The target was methylated-DNA--protein-cysteine methyltransferase from Bacillota.

Target sequence: MYYDEVDSPLGTITLIGDQTNLFSLFYGTFIENQMDVINWCQKHGLPTDMTQSSNHFTSAIHQLDEYFQGKRQTFSISYQLFGTTFQKKVWHALIKNVPFGDIWSYKDLAEQVGSPKAVRAIGGAMNKNPISIIVPCHRVIGTSGKLVGYGSGVDKKQYLLQLEKGKS

Starting nanobody sequence: EVQVVESGGGLVQPGGSLRLSCAASGFTLGSENYSMGWYRQAPGNQHERVAIILGLGVEYYPDSVKGRFTISRDNAKNTGYLQMNSLKSEDTAVYYCAAAPVYPDGPDYWGQGTQVTVSS

Modelled complex:
């Protein structure tokens, strides 16, 4: 397993993956999150030995830099999602249906995944998003406009939404 | 008491314009800590969001009203607005203002609604 860190306007971003796929993207340093990363890898049957390597993330880091500069709206990064069948259904629905510069409500997402009454379960899936930004959980808001449910905090959600509307 | 109150509804001809107001009391509507939105409900339908302005000022509109409706806030009056231009018969509905804190859990504040009727 490989990791690397990249600076961003939202602080340090850590990338986790293998030779082929990105598995996780989260805010904060590897050291701050090392125990959580190890536990997450064990839960999903992944190796826990981590080697820092920028070479395995060159394309992902370049694309993230373009995104934060406002020059990229879509990602062309090989990734693999780990989670329950329901969680992956939620994350795939976001990737497919909520493009750069748009928003959905939690209710919209619940209707899309065929479970209109599952709004709280969707909140749980959003909080467990393994690949921030690429799986665009920051584009989902409460029905009345609340920005809760982004695991990395409302300030980061607001920043990303402003960036995507050209106001950062 | 924390509340929002809509006004400015009425009867207007197709192609006309109307401005709805959303007066807030008990909180500061124009702060970065509150989102404000406009919703409408025609008989037999669910609420449809027609505009929202988030705490830091980004605005979103569905395709059905994009380019015709504009949301805004006036901090000096603690009031939000929906400017509706090029009105169509399909825009006939009860319009509701809603405000919510962007940060922690707290109640949403919904108005009582104001009727907009677009008819010859």
């Amino acid at each position: 397993m490989y990791y690397d860190e990249v600076d961003s306007p939202l602080g340090t971003i850590t990338l986790i993956g293998d030779q082929t796929n990105l598995f996780s993207l989260f805010y904060g340093t590897f050291i701050e999150n090392q125990m959580d990363v190890i536990n997450w890898c064990q839960k999903h049957g992944l190796p826990t030995d981590m080697t820092q390597s920028s070479n395995h993330f060159t394309s992902a880091i370049h694309q993230l830099d373009e995104y934060f500069q406002g020059k990229r709206q879509t990602f062309s990064i090989s990734y693999q999602l780990f989670g329950t069948t329901f969680q992956k259904k939620v994350w795939h629905a976001l990737i497919k249906n909520v493009p750069f510069g748009d928003i959905w409500s939690y209710k919209d997402l619940a209707e899309q995944v065929g479970s209109p009454k599952a709004v709280r379960a969707i909140g749980g899936a959003m909080n467990k998003n393994p690949i921030s930004i690429i799986v665009p959980c920051h584009r989902v808001i409460g029905t009345s406009g609340k920005l809760v449910g982004y695991g990395s905090g409302v300030d980061k959600k607001q920043y990303l939404l402003q960036l995507e509307k050209g106001k950062s | 008491e924390v509340q929002v109150v809509e006004s400015g509804g009425g009867l207007v001809q197709p192609g006309g314009s109307l401005r709805l107001s959303c007066a807030a009391s008990g909180f500061t509507l124009g702060s970065e800590n509150y989102s404000m939105g406009w919703y409408r409900q025609a008989p037999g339908n669910q609420h449809e969001r027609v505009a929202i302005i988030l705490g830091l000022g980004v605005e979103y509109y569905p395709d059905s009203v994009k380019g015709r409706f504009t949301i805004s806030r006036d901090n000096a009056k603690n009031t939000g607005y929906l400017q509706m231009n090029s009105l169509k018969s399909e825009d006939t509905a009860v319009y509701y203002c809603a405000a919510a804190p962007v940060y922690p859990d707290g109640p949403d504040y919904w108005g009582q609604g104001t009727q907009v009727t677009v008819s010859s």

Every structure and binding effect described here was predicted by computation, not measured.

## Design 1: L56->Y, Y60->M, P101->W, V102->G

In the binder's CDR2 (numbered sequentially), L56 lay against target Q158 and Q162, and Y60 against target D102, I103 and K165. In CDR3, P101 touched target K146, while V102 packed against target L147 and shared a backbone hydrogen bond with it.

Replacing all four was predicted to be severely damaging, so the starting nanobody remained the baseline. No reliable binding arrangement emerged to show which mutation was responsible.

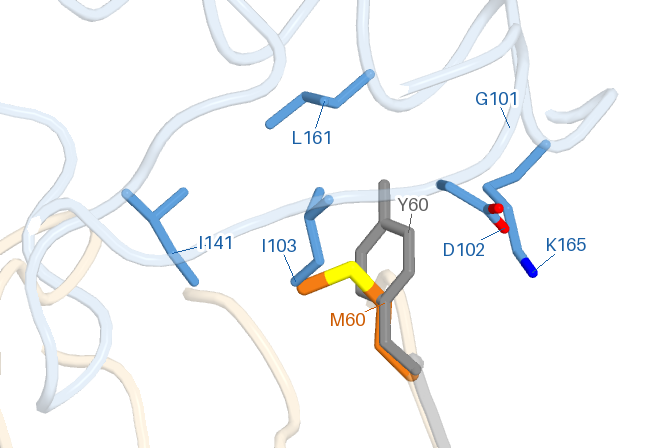
Y60->M overlaid on the earlier pose near target D102, I103 and K165, with the old side chain gray, the new one orange and target residues blue. Dashes in these pictures mark polar contacts in a single prediction; the text goes by what most predictions agree on, which may be fewer bonds.

## Design 2: P101->K, V102->L

These mutations changed only the binder residues resting on target K146 and L147. The pair was predicted to be damaging and was dropped. The binder could not be placed with confidence, although repulsion between its new lysine and target K146 was one possible cause.

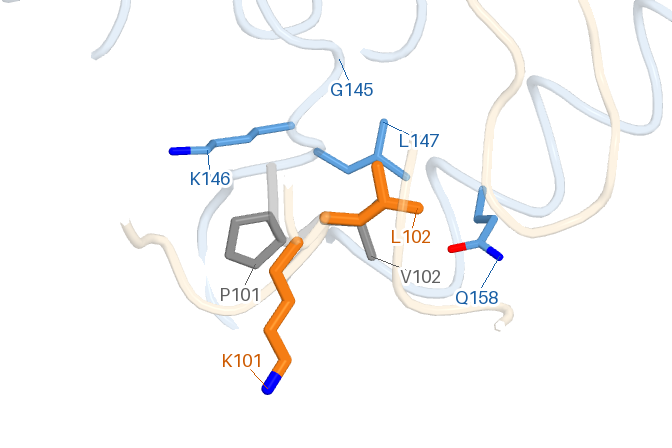
V102->L and P101->K beside target G145, K146, L147 and Q158.

## Design 3: I52->Y, V58->A, V102->I, P104->E

Binder I52 only grazed target I103, I141, S144 and G145, while V58 contacted target Q162, K165 and K167. In CDR3, V102 held target L147 and P104 brushed target V148.

The combination was predicted to be advantageous and became the baseline. Y52 packed against target I103, I141 and G145 and hydrogen-bonded to the G145 backbone, suggesting that its ring filled spare space while its hydroxyl found a partner. The A58 backbone bonded to target Q162, I102 reached target Q158 as well as L147, and E104 had no lasting contact. No mutation could take sole credit.

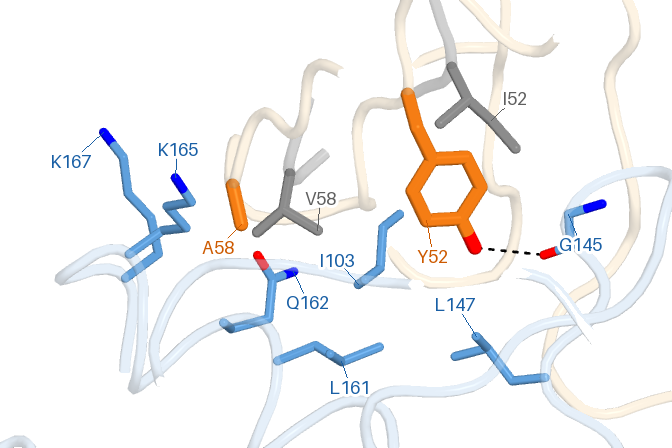
V58->A and I52->Y among target residues including I103, G145, Q162 and K165.

## Design 4: P107->D

Binder P107, in CDR3, had no consistent contact with the target. Aspartate here was predicted to be advantageous and was carried forward. D107 only skimmed target K146, against which binder P101 now packed. A negative charge near that lysine may have helped, as may freeing the loop from proline's constraint.

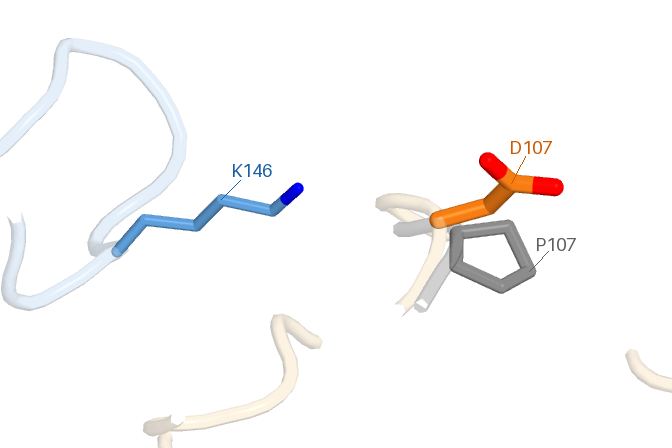
P107->D near target K146.

## Design 5: P101->N

Binder P101 rested on target K146. Its replacement was predicted to be tolerated, leaving the baseline unchanged. N101 made only glancing contact with the lysine, which suggested that the proline's packing was dispensable.

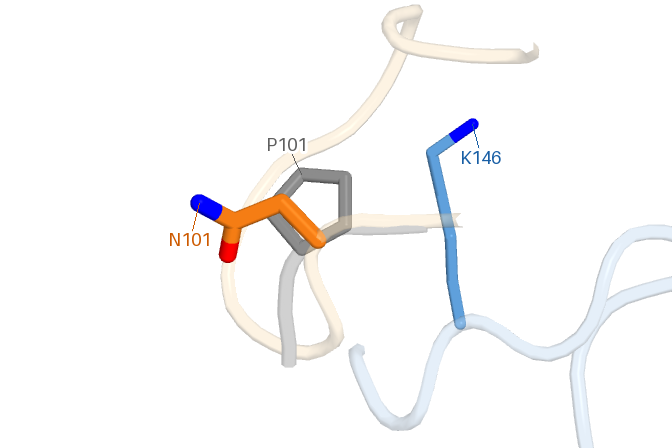
P101->N next to target K146.

## Design 6: D108->E

In CDR3, D108 hydrogen-bonded to target S144 and formed a salt bridge with target K146. Lengthening the side chain was predicted to be tolerated, and the baseline stayed. E108 kept the serine bond but lost the salt bridge, so that bridge appeared nonessential.

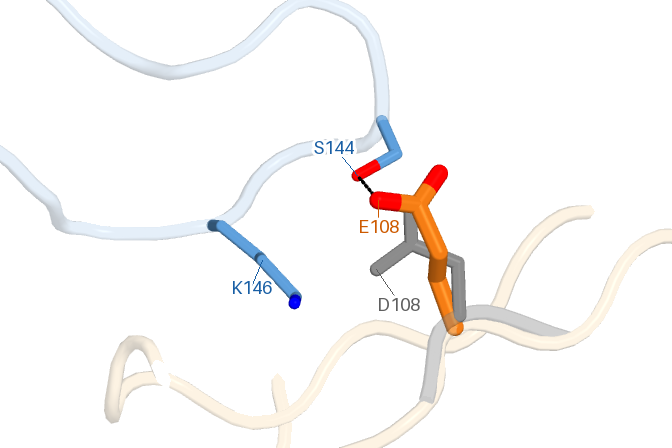
D108->E with target S144 and K146.

## Design 7: S31->G

Binder S31, in CDR1, made no stable target contact. Glycine was predicted to be tolerated but was not adopted. It found no partner either, which probably explained the neutral result.

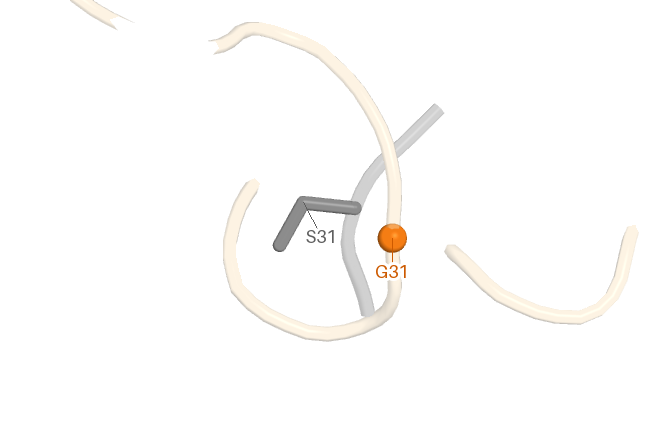
S31->G, with no target residue near enough to draw.

## Design 8: G57->W, Y60->M

Binder G57 lightly touched target Q162 and K167. Y60 by now spread across target G101, D102, I103, L161 and K165 and hydrogen-bonded to the L161 backbone.

Predicted to be strongly damaging, the pair was discarded. No dependable pose remained, as in design 1, which also carried M60. Methionine lacks tyrosine's flat ring and hydroxyl, making it a plausible culprit, but bulky W57 could also have disrupted CDR2.

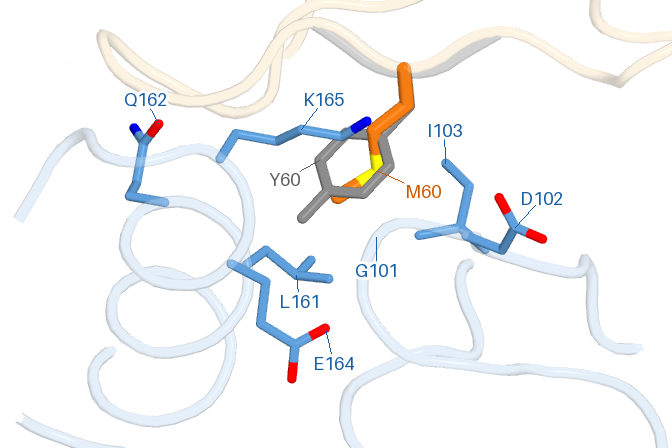
Y60->M overlaid on the earlier pose, near target D102, I103, L161 and K165.

## Design 9: P101->N, D108->E

This design combined two earlier mutations, at binder P101, which touched target K146, and D108, which engaged target S144 and K146. Together they were predicted to be advantageous, and both entered the baseline.

As before, N101 grazed the lysine and E108 held the serine without a salt bridge. Binder Y39 and A100 also lost contacts, so the interface did not explain why two individually neutral mutations helped together.

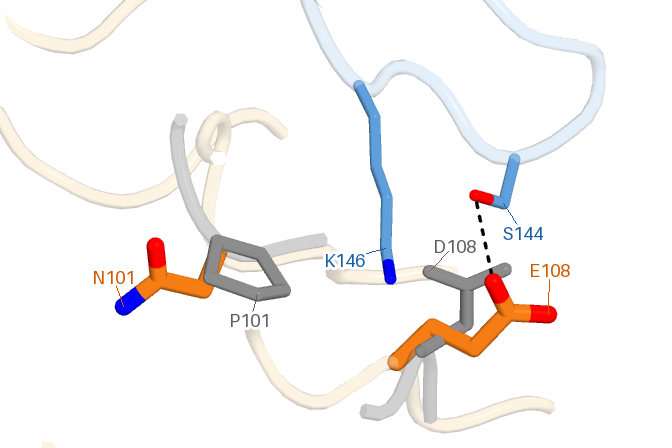
D108->E and P101->N beside target S144 and K146.

## Design 10: Y52->I, Y103->E

Binder Y52 covered target I103, I141 and G145, while binder Y103 packed against target V154 and hydrogen-bonded to target D155. Changing both was predicted to be highly damaging, and the baseline held.

I52 lost the close packing and the bond to target G145. E103 still touched target V154 but no longer bonded to D155, whose negative charge may have repelled it. Either loss could have mattered.

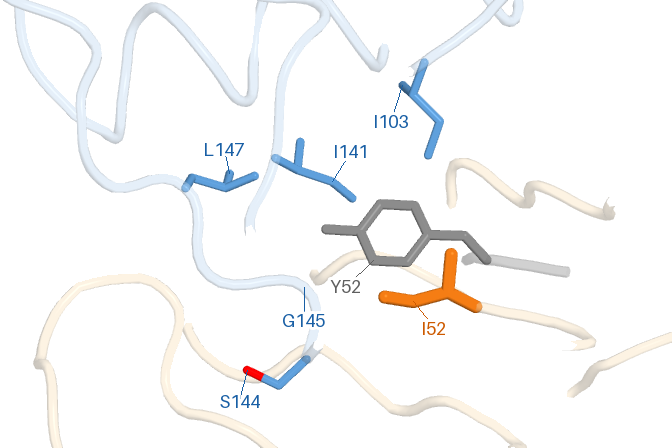
Y52->I facing target I103, I141, S144 and G145.

## Design 11: E59->Q

Binder E59, in CDR2, made only slight contact with target K165. Neutralizing it was predicted to be severely damaging, so glutamate stayed. Q59 brushed the same lysine, and farther away binder E104 lost a backbone hydrogen bond to target K146. Weaker charge attraction was a possible reason, but the contacts did not explain so large an effect.

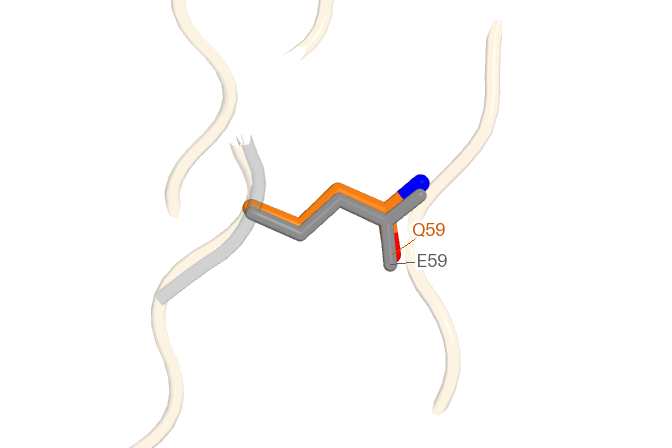
E59->Q, with no target residue close enough to show.

## Design 12: Y52->I, E104->P

Binder Y52 sat against target I103, I141 and G145. E104 now touched target V148 and bonded through its backbone to target K146. Restoring both starting residues was predicted to be strongly damaging, and neither was kept.

I52 again made only faint contact. P104 retained the packing but lost the hydrogen bond, perhaps because proline restricted the loop's shape.

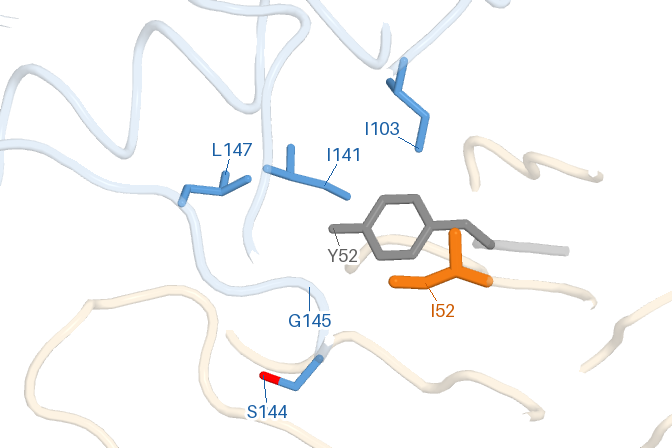
Y52->I near target I103, I141, G145 and L147.

## Design 13: Y52->I, A58->V, I102->V, D107->P

Binder Y52 occupied its patch around target G145, and A58 met target Q162 and K165. I102 contacted target L147, V154 and Q158, while D107 grazed target K146. Reverting all four was predicted to be highly damaging, leaving the baseline in place.

I52 packed only against target S144, and V58 lacked alanine's backbone bond to target Q162. V102 kept its hold on target L147 but reached neither V154 nor Q158. These losses may have added up, though their shares could not be separated.

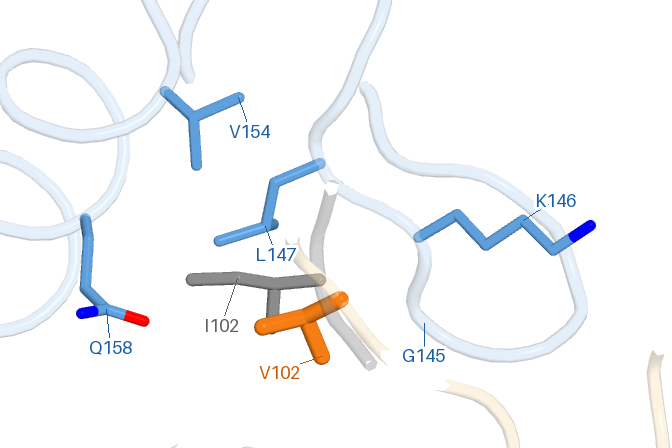
I102->V alongside target L147, V154 and Q158.

## Design 14: G57->D

Binder G57 lay just within reach of target Q162 and K167. Aspartate was predicted to be severely damaging and was not retained. D57 merely brushed target K167, while binder L54, L56 and A58 each lost an interaction with target Q162. Glycine probably permitted a CDR2 shape that a side chain disturbed, which would also fit design 8.

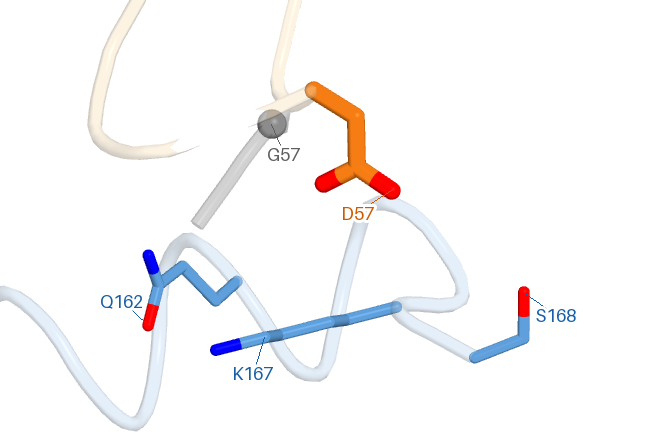
G57->D near target Q162, K167 and S168.

## Design 15: Y52->S, I102->K

Binder Y52 and I102 both covered nonpolar target residues, I103 and I141 for the former and L147 and V154 for the latter. The mutations were predicted to be strongly damaging and were set aside. No trustworthy pose was found. Serine may have left a gap, and lysine may have brought a charge onto a hydrophobic surface.

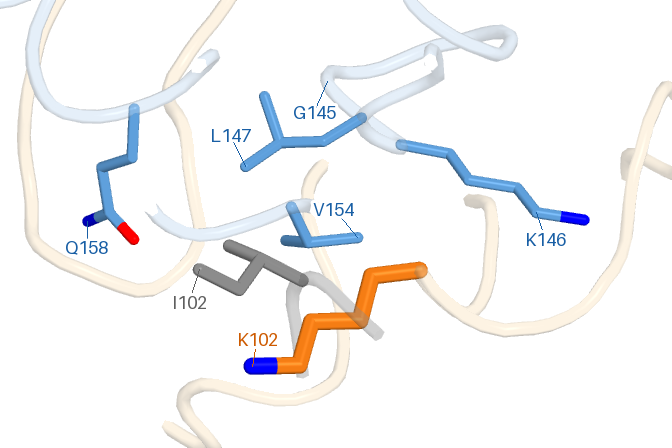
I102->K with target K146, L147, V154 and Q158.

## The resulting nanobody

Design 9 was the overall best, predicted to be far better than the start. It carried I52->Y, V58->A, P101->N, V102->I, P104->E, P107->D and D108->E.

Final sequence: EVQVVESGGGLVQPGGSLRLSCAASGFTLGSENYSMGWYRQAPGNQHERVAYILGLGAEYYPDSVKGRFTISRDNAKNTGYLQMNSLKSEDTAVYYCAAANIYEDGDEYWGQGTQVTVSS

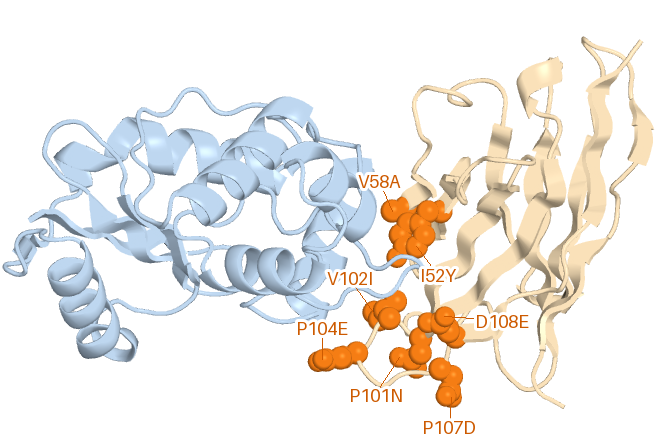
The whole final complex, with the target pale blue, the binder pale orange and side chains differing from the start as orange spheres.

In the binder's CDR2, the predictions favored tyrosines at 52 and 60, each combining broad packing with a hydrogen bond to the target backbone. In CDR3, they favored isoleucine at 102 against target L147 and V154, and tyrosine at 103 beside target D155. All four preferences were inferred from grouped mutations.

Single mutations supported binder G57, E59 and D107, while N101 and E108 helped only as a pair, near target S144 and K146. The predictions argued against shrinking the tyrosines, adding a side chain at 57, neutralizing 59, or placing lysine at 102 or glutamate at 103.